# Changing a nanobody against SigE

The target is the ECF RNA polymerase sigma factor SigE from Parabacteroides, possibly one domain of it: MPAYHDNESDTDVLKDFSEILFSNEETIPSPETEYLRSLVWTELEIALAELPPEQQEIFELTELDGILVKEISKTTGVSVNTLLSRKHYAVEHLRKRLAGLYQDILYS

The starting nanobody, numbered sequentially like the target rather than by an antibody scheme: QVQLVESGGGLVQAGGSLRLSCAASGFDFSIRIMAWYRQAPGKEREWVAAIGGRSGVTKYADSVKGRFTISRDNAKNTVYLQMNSLKPEDTAVYYCYVLLRNDYWGQGTQVTVSA

Structure prediction before any mutation:
Amino acid sequence: MPAYHDNESDTDVLKDFSEILFSNEETIPSPETEYLRSLVWTELEIALAELPPEQQEIFELTELDGILVKEISKTTGVSVNTLLSRKHYAVEHLRKRLAGLYQDILYS
Amino acid sequence: QVQLVESGGGLVQAGGSLRLSCAASGFDFSIRIMAWYRQAPGKEREWVAAIGGRSGVTKYADSVKGRFTISRDNAKNTVYLQMNSLKPEDTAVYYCYVLLRNDYWGQGTQVTVSA
Repeated sequence: MPAYHDNESDTDVLKDFSEILFSNEETIPSPETEYLRSLVWTELEIALAELPPEQQEIFELTELDGILVKEISKTTGVSVNTLLSRKHYAVEHLRKRLAGLYQDILYS
Repeated sequence: QVQLVESGGGLVQAGGSLRLSCAASGFDFSIRIMAWYRQAPGKEREWVAAIGGRSGVTKYADSVKGRFTISRDNAKNTVYLQMNSLKPEDTAVYYCYVLLRNDYWGQGTQVTVSA
């Protein structure tokens, strides 16, 4: 089976799902939009729960709460490099898990 | 609304111990990073210790390492600072802090260590 090209990178998949999850209030909800948001949110929650606690924590604080890595480093005493490494592994895991959902949506 | 209420401060002789408590409300305590800071008169507020929410990982300033222990009780929404082998230089107002989008601080509790 020819694989789709990896030019659909982690950032593209995560960006698409971020737009689904965090669309602004100007969008009038529809049953289809609400179902899609619920599906993506459920998959994100499951994937996050699969991560080691340290990786789940850094992803949530930076990506969901918008807290800067340097502020987390200052507050926790953990180095920026360690936090970035944890975030890298979390993003890699989420990309793989959400890419499966993305393929299911596209080819189902 | 976010509230942090410190207690347990007081006057103690050098070599003594105190346990500070910080009761938290208004946010999901179990997943949030909590920290203790302190501010001596005429000095900048300084970081003392932190504890991860999900991770539970603890870290300490070098000046208190081995003497202070941070812990949390998620059932009581409370973070603690056990302070042992206290020194006069530990005299300060101690503040509880939660890492959210905005800075949230408690009102502080005074710790005074006499020689």

All structures and effects here are computed predictions, and no binding was measured.

## V to K at position 57

Q: The starting design is the first reference, the best design so far, and all changes are in the binder. Its V57, in CDR2, only grazes target E54. What does lysine do here?

A: It is predicted to stabilize the complex, and this mutant becomes the reference. K57 also just grazes target E54, while binder K59 loses contact with target T76. The contacts do not explain the gain.

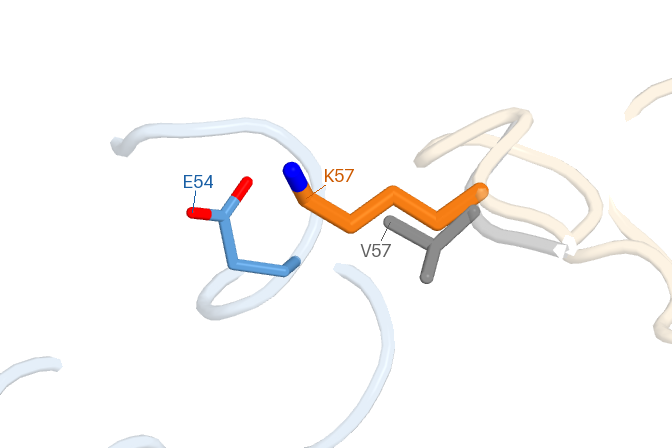
V to K at position 57 near target E54, with the old side chain gray, the new one orange and the target blue. Dashes in these pictures mark polar contacts in a single prediction; the text goes by what most predictions agree on, which may be fewer bonds.

## I to S at position 31, S to G at 55, K to L at 57

Q: Binder I31 brushes target E57, and K57 brushes target E54. Binder S55 rests against that E54 and hydrogen-bonds to target E57. How does this mutant fare?

A: It is predicted to destabilize the complex greatly and is dropped. No reliable binding arrangement emerges. Losing the serine hydroxyl may matter, but the changes cannot be separated.

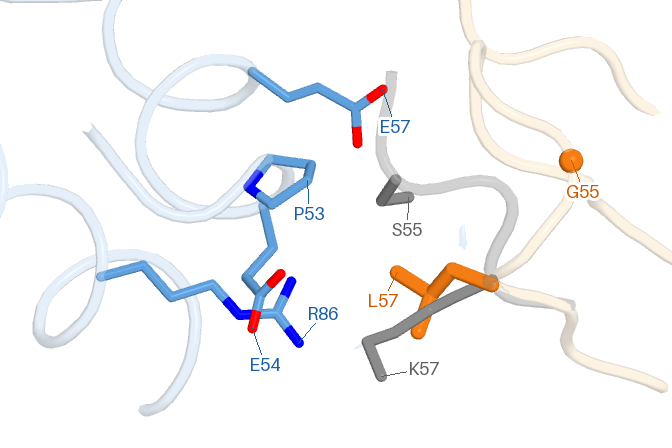
K to L at position 57 and S to G at 55, overlaid on the reference pose near target E54, E57 and R86.

## A to Y at position 35, G to W at 53, K to Q at 57

Q: Binder A35 lightly touches target T75, G53 makes a backbone hydrogen bond to target E57, and K57 skims target E54. What follows from these changes?

A: Strong destabilization is predicted, so the reference stands. The binder's placement becomes uncertain. Aromatic rings replacing such small residues may crowd the interface or distort the binder.

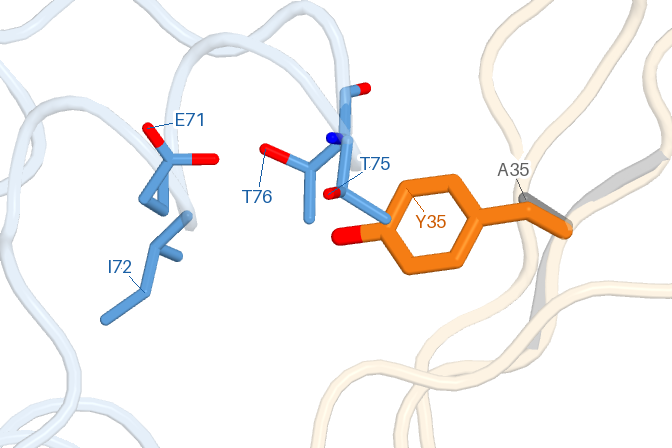
A to Y at position 35, overlaid on the reference pose near target I72, T75 and T76.

## R to D at position 32, L to I at 99

Q: Binder R32, in CDR1, forms a salt bridge with target D65. L99, in CDR3, nestles against target I67, I72 and T75. What do a charge reversal and an isomer do?

A: Together they are predicted to destabilize the complex severely and are discarded. No dependable pose remains. Aspartate would plausibly repel target D65, though isoleucine's different branching could also contribute.

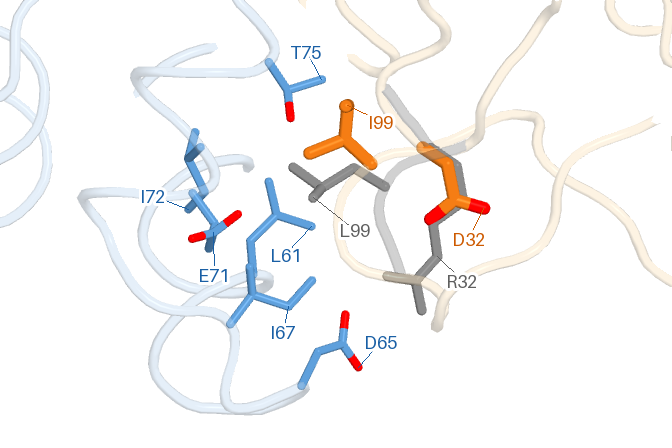
L to I at position 99 and R to D at 32, overlaid on the reference pose near target D65, I67, I72 and T75.

## R to N at position 32, R to H at 54

Q: Binder R32 pairs with target D65. R54, in CDR2, lies along target Q56 and E60, salt-bridges to that E60, and makes a backbone hydrogen bond to target E57. How do shorter polar residues compare?

A: The complex is predicted to be far less stable, and neither change is kept. The pose is unresolved, probably because both replacements lack arginine's reach and dependable positive charge.

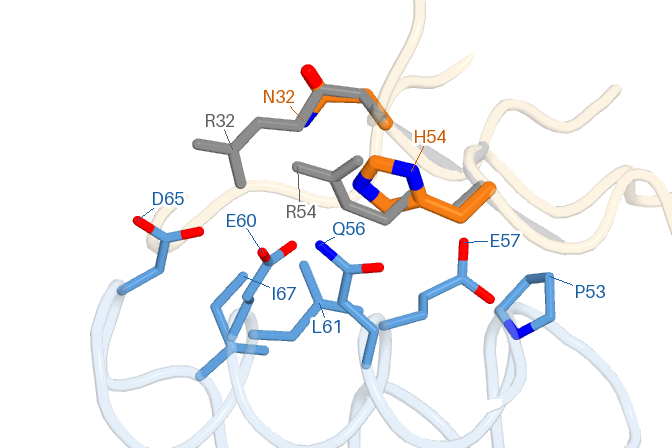
R to H at position 54 and R to N at 32, overlaid on the reference pose near target Q56, E57, E60 and D65.

## G to M at position 53, S to Y at 55

Q: Binder G53 and S55 both hydrogen-bond to target E57, and S55 also contacts target E54. What happens when both grow?

A: This rejected pair is predicted to destabilize the complex sharply. The binder finds no clear placement. Either change might disrupt the close approach of CDR2 to the target helix.

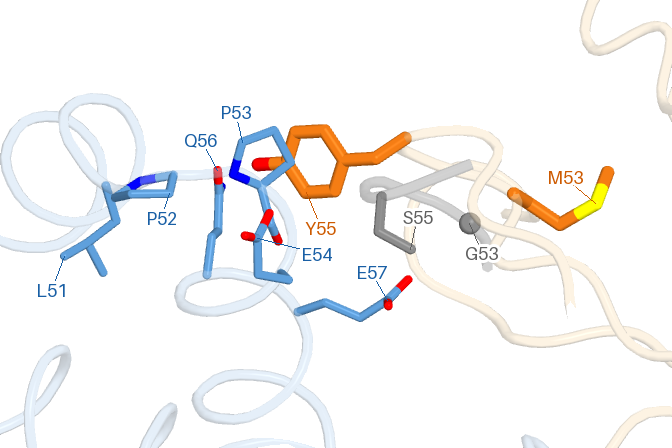
S to Y at position 55 and G to M at 53, overlaid on the reference pose near target P53, E54 and E57.

## T to I at position 58, L to M at 100, D to G at 103

Q: Binder T58 in CDR2 and D103 in CDR3 make no lasting target contact, while L100 grazes target I67. What is the effect?

A: The mutant is predicted to stabilize the complex, so all three changes enter the reference. The new residues touch no more than the old ones did. Elsewhere, binder S55 adds a backbone hydrogen bond to target E57, K57 settles against target E54, and L99 reaches target E71. This suggests an indirect adjustment of the loops, attributable to no single change.

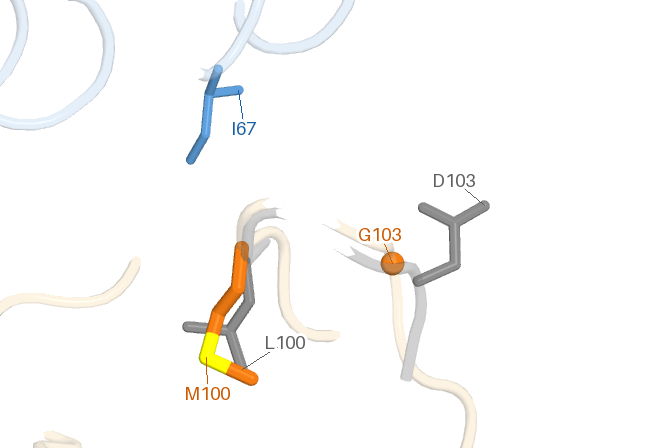
L to M at position 100 and D to G at 103, with target I67.

## R to D at position 54, L to Y at 99

Q: Binder R54 engages target Q56, E57 and E60, while L99 sits against target I67, E71, I72 and T75. How do an acid and an aromatic ring fare?

A: A large destabilization is predicted, leaving the reference unchanged. No trustworthy pose is found. Aspartate would face the like charge of target E60, and tyrosine may overfill leucine's site.

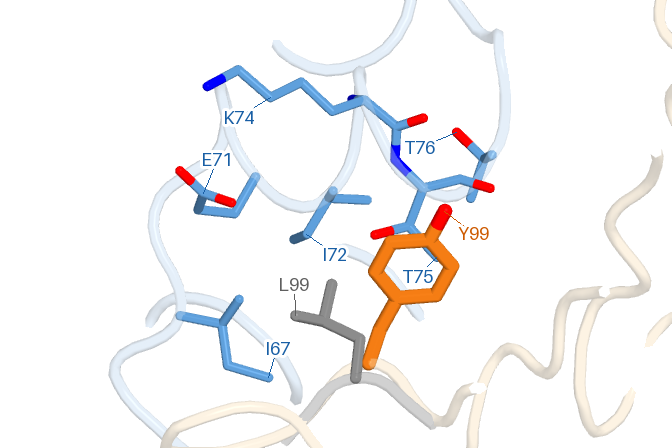
L to Y at position 99, overlaid on the reference pose near target I67, E71, I72 and T75.

## L to S at position 99

Q: Binder L99 covers a patch built around target I67 and I72. What does a small polar residue do there?

A: This change alone is predicted to destabilize the complex greatly, so leucine stays. The binder no longer docks convincingly. Serine probably cannot replace the close nonpolar fit of leucine against those isoleucines.

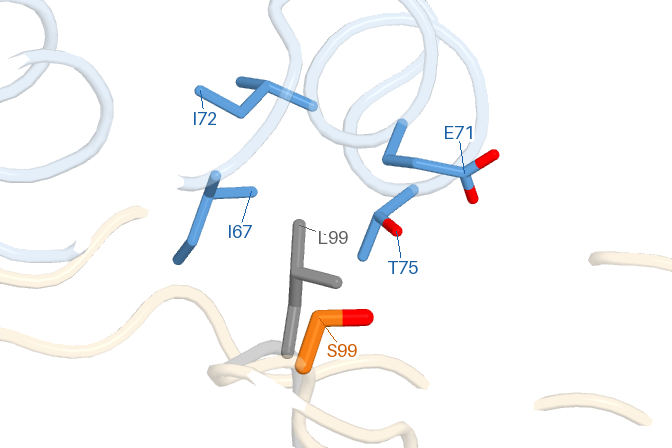
L to S at position 99, overlaid on the reference pose near target I67, E71, I72 and T75.

## R to F at position 54, Y to H at 97

Q: Binder R54 salt-bridges to target E60, and Y97, in CDR3, leans on target T75. What comes of changing both?

A: The prediction is a much less stable complex, and the mutant is set aside. Its pose is uncertain. Phenylalanine offers bulk but no charge for target E60, while histidine may cover target T75 less well.

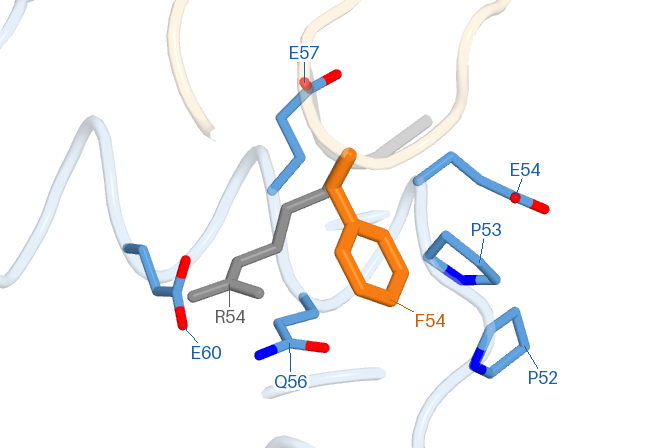
R to F at position 54, overlaid on the reference pose near target Q56, E57 and E60.

## G to V at position 53

Q: Binder G53 meets target E57 through a backbone hydrogen bond. How does a modest side chain affect things?

A: Valine is predicted to destabilize the complex severely by itself, and glycine is retained. No reliable pose survives. Glycine permits backbone angles that other residues disfavor, so it may be what lets CDR2 take the shape this site needs.

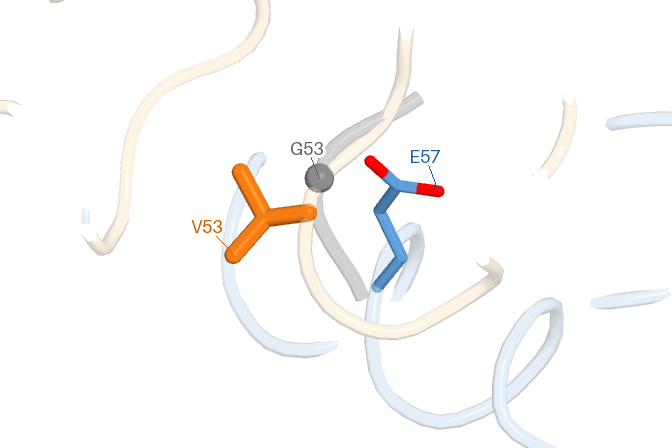
G to V at position 53, with target E57.

## S to R at position 55, L to Y at 99

Q: Binder S55 contacts target E54 and hydrogen-bonds to target E57 through both side chain and backbone. L99 occupies the patch at target I67 and I72. What do larger residues bring?

A: They are predicted to destabilize the complex heavily and are not kept. The docking is unclear. Arginine suits nearby acids in charge but may not fit in serine's place, and losing L99 could be enough on its own.

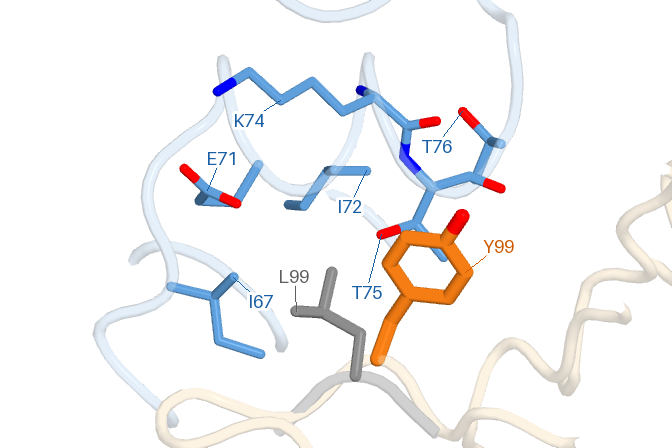
L to Y at position 99, overlaid on the reference pose near target I67, I72 and T75.

## R to W at position 32, I to L at 33, K to R at 57

Q: Binder R32 pairs with target D65, and I33 presses against target L61 and T76. K57 contacts target E54 but lies near the like-charged target R86. How does this combination do?

A: Major destabilization is predicted, and the reference holds. No settled pose appears. Tryptophan cannot form the salt bridge, leucine reshapes a nonpolar contact, and arginine keeps the charge conflict. Their shares are unknown.

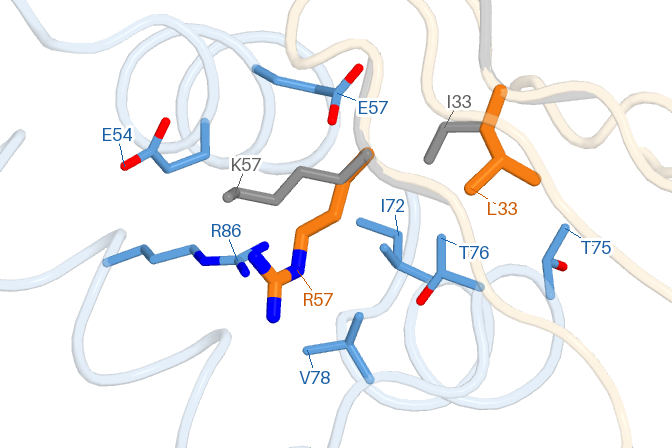
I to L at position 33 and K to R at 57, overlaid on the reference pose near target E54, T76 and R86.

## G to Y at position 53, R to K at 101

Q: Binder G53 bonds through its backbone to target E57, and R101, in CDR3, hydrogen-bonds to the backbone of target D65. What do tyrosine and lysine do?

A: The pair is predicted to destabilize the complex strongly and is dropped. Yet Y53 keeps the backbone bond, lies against target E57 and L61, and hydrogen-bonds to target E60. Binder R54 also gains contacts with target P53, Q56 and E57. K101, however, merely skims target D65, G66 and I67. Its lost hydrogen bond, or strain from replacing glycine, may outweigh the additions.

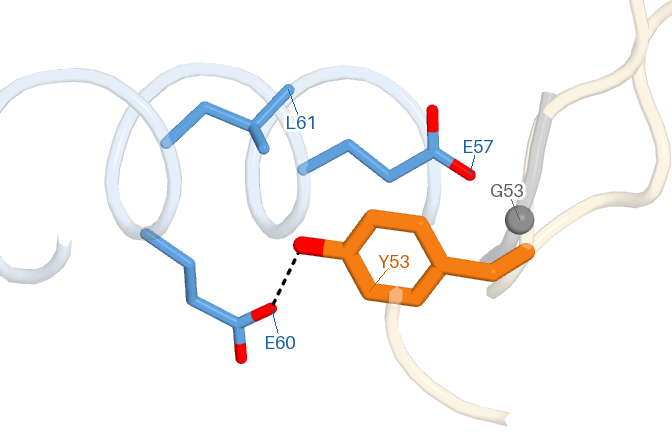
G to Y at position 53, with target E57, E60 and L61.

## I to V at position 31, G to S at 52, G to M at 53

Q: Binder I31 and G52 brush target E57, and G53 makes a backbone hydrogen bond to it. What results from changing all three?

A: The complex is predicted to lose much of its stability, so none is adopted. The binder's position is poorly defined. Losing G53 is a likely cause, given the result with valine, although the other changes may contribute.

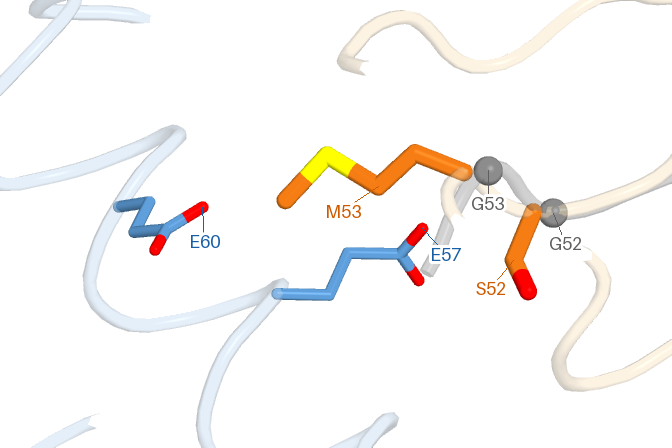
G to M at position 53 and G to S at 52, with target E57 and E60.

## R to Y at position 32, K to V at 59, R to I at 101

Q: Binder R32 and R101 hold target D65 by its side chain and backbone respectively, while K59 rests on target G77. How do uncharged replacements fare?

A: They are predicted to destabilize the complex drastically and are discarded. No credible pose is left, plausibly because both attachments to target D65 go at once.

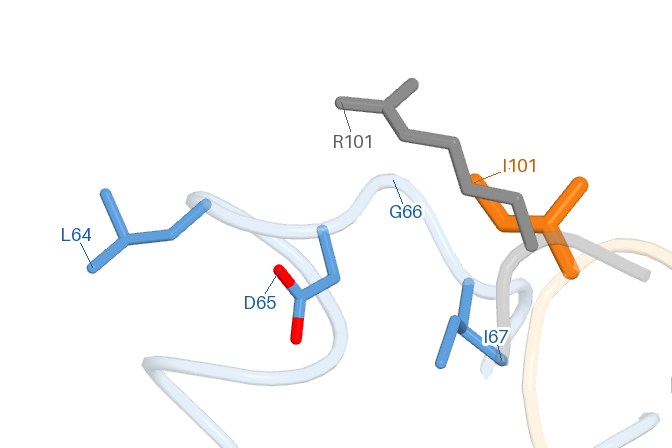
R to I at position 101, overlaid on the reference pose near target L64, D65, G66 and I67.

## K to E at position 57, K to G at 59

Q: Binder K57 touches target E54 and sits near target R86, while K59 rests on target G77. What happens when both lysines go?

A: This mutant is predicted to stabilize the complex and becomes the reference. Binder E57 forms a salt bridge with target R86, and G59 only grazes target T76. Framework residue W47 gains contact with target T75, while L99 loses target E71. Turning repulsion into attraction is a plausible reason, though neither change is tested alone.

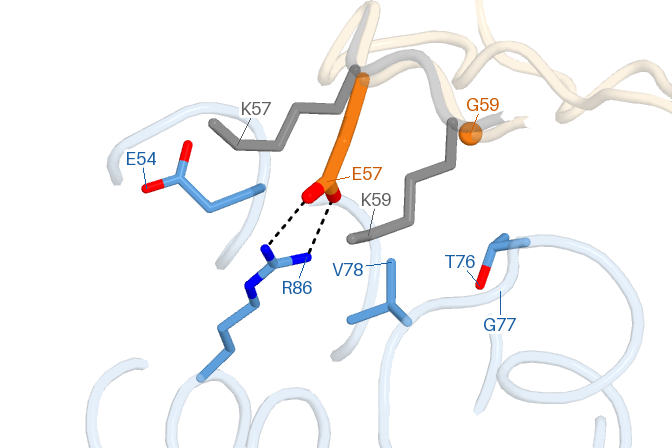
K to E at position 57 and K to G at 59, with target E54, T76, G77 and R86.

## S to G at position 55, E to L at 57

Q: Binder S55 contacts target E54 and hydrogen-bonds to target E57. The binder's own E57 pairs with target R86. What do glycine and leucine do here?

A: Substantial destabilization is predicted, and the reference is kept. G55 retains only the backbone bond to target E57. L57 touches that glutamate and makes a backbone bond to it, but the salt bridge is gone. Binder I33 trades target E57 for I72, R54 shifts its packing from target E60 to E57, and A50 gains target T76. These new contacts apparently cannot replace the hydroxyl and the charge pair.

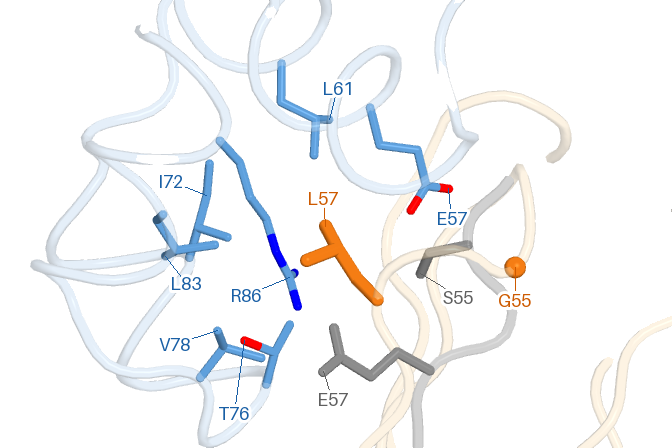
E to L at position 57 and S to G at 55, with target E57, T76 and R86.

## D to T at position 28, G to D at 103

Q: Neither binder D28, in CDR1, nor G103 has a lasting target contact. What is the effect of changing them?

A: Predicted stability is essentially unchanged, and the reference stays. Neither new residue engages the target. Restoring D103 at no evident cost hints that G103 mattered little earlier, unless the two changes offset each other.

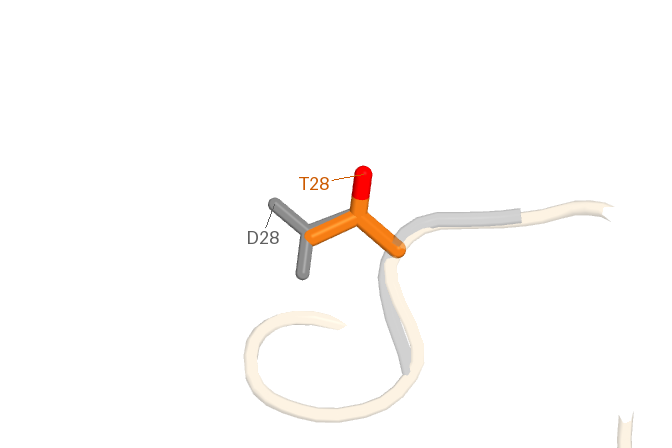
D to T at position 28, with no target residue close enough to draw.

## What this target wants from a binder

The best design is the last reference: QVQLVESGGGLVQAGGSLRLSCAASGFDFSIRIMAWYRQAPGKEREWVAAIGGRSGEIGYADSVKGRFTISRDNAKNTVYLQMNSLKPEDTAVYYCYVLMRNGYWGQGTQVTVSA

It carries V to E at position 57, T to I at 58, K to G at 59, L to M at 100 and D to G at 103. Its interface is modelled with confidence, and the complex is predicted to be far more stable than the starting one.

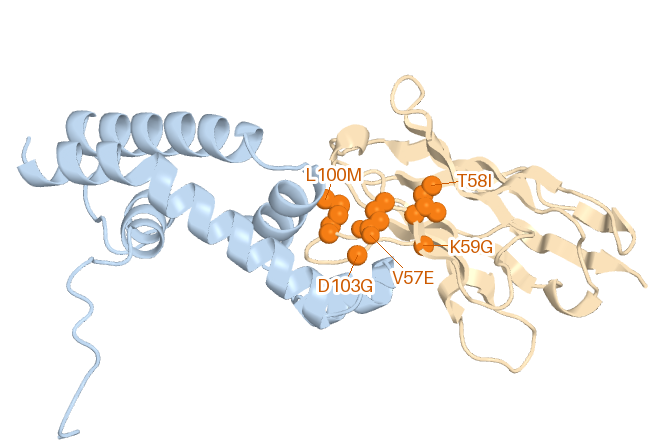
The final complex, with the target pale blue, the binder pale orange and side chains that differ from the start as orange spheres.

The predictions favor charges matched to their local partners: binder R32 for target D65, R54 for target E60, and E57 for target R86. They also favor long hydrogen-bond donor R101 at the backbone of target D65, and small CDR2 residues, G53 and S55, bonding to target E57.

Nonpolar contacts complete the modelled interface. Binder L99 covers target I67, I72 and T75, and I33 meets target L61 and T76. Aromatic W47 and Y97 lie against target T75, with W47 also bonding to its backbone.

The clearest things to avoid, each tested alone, are valine at binder position 53 and serine at 99. Every other replacement at those positions, and every loss of R32, R54, S55 or R101, also fares badly in the predictions, but only alongside other changes. Binder positions 28, 58, 59, 100 and 103 appear more tolerant. New contacts are not enough in themselves: the predictions favor preserving the existing salt bridges, hydrogen bonds and loop shape.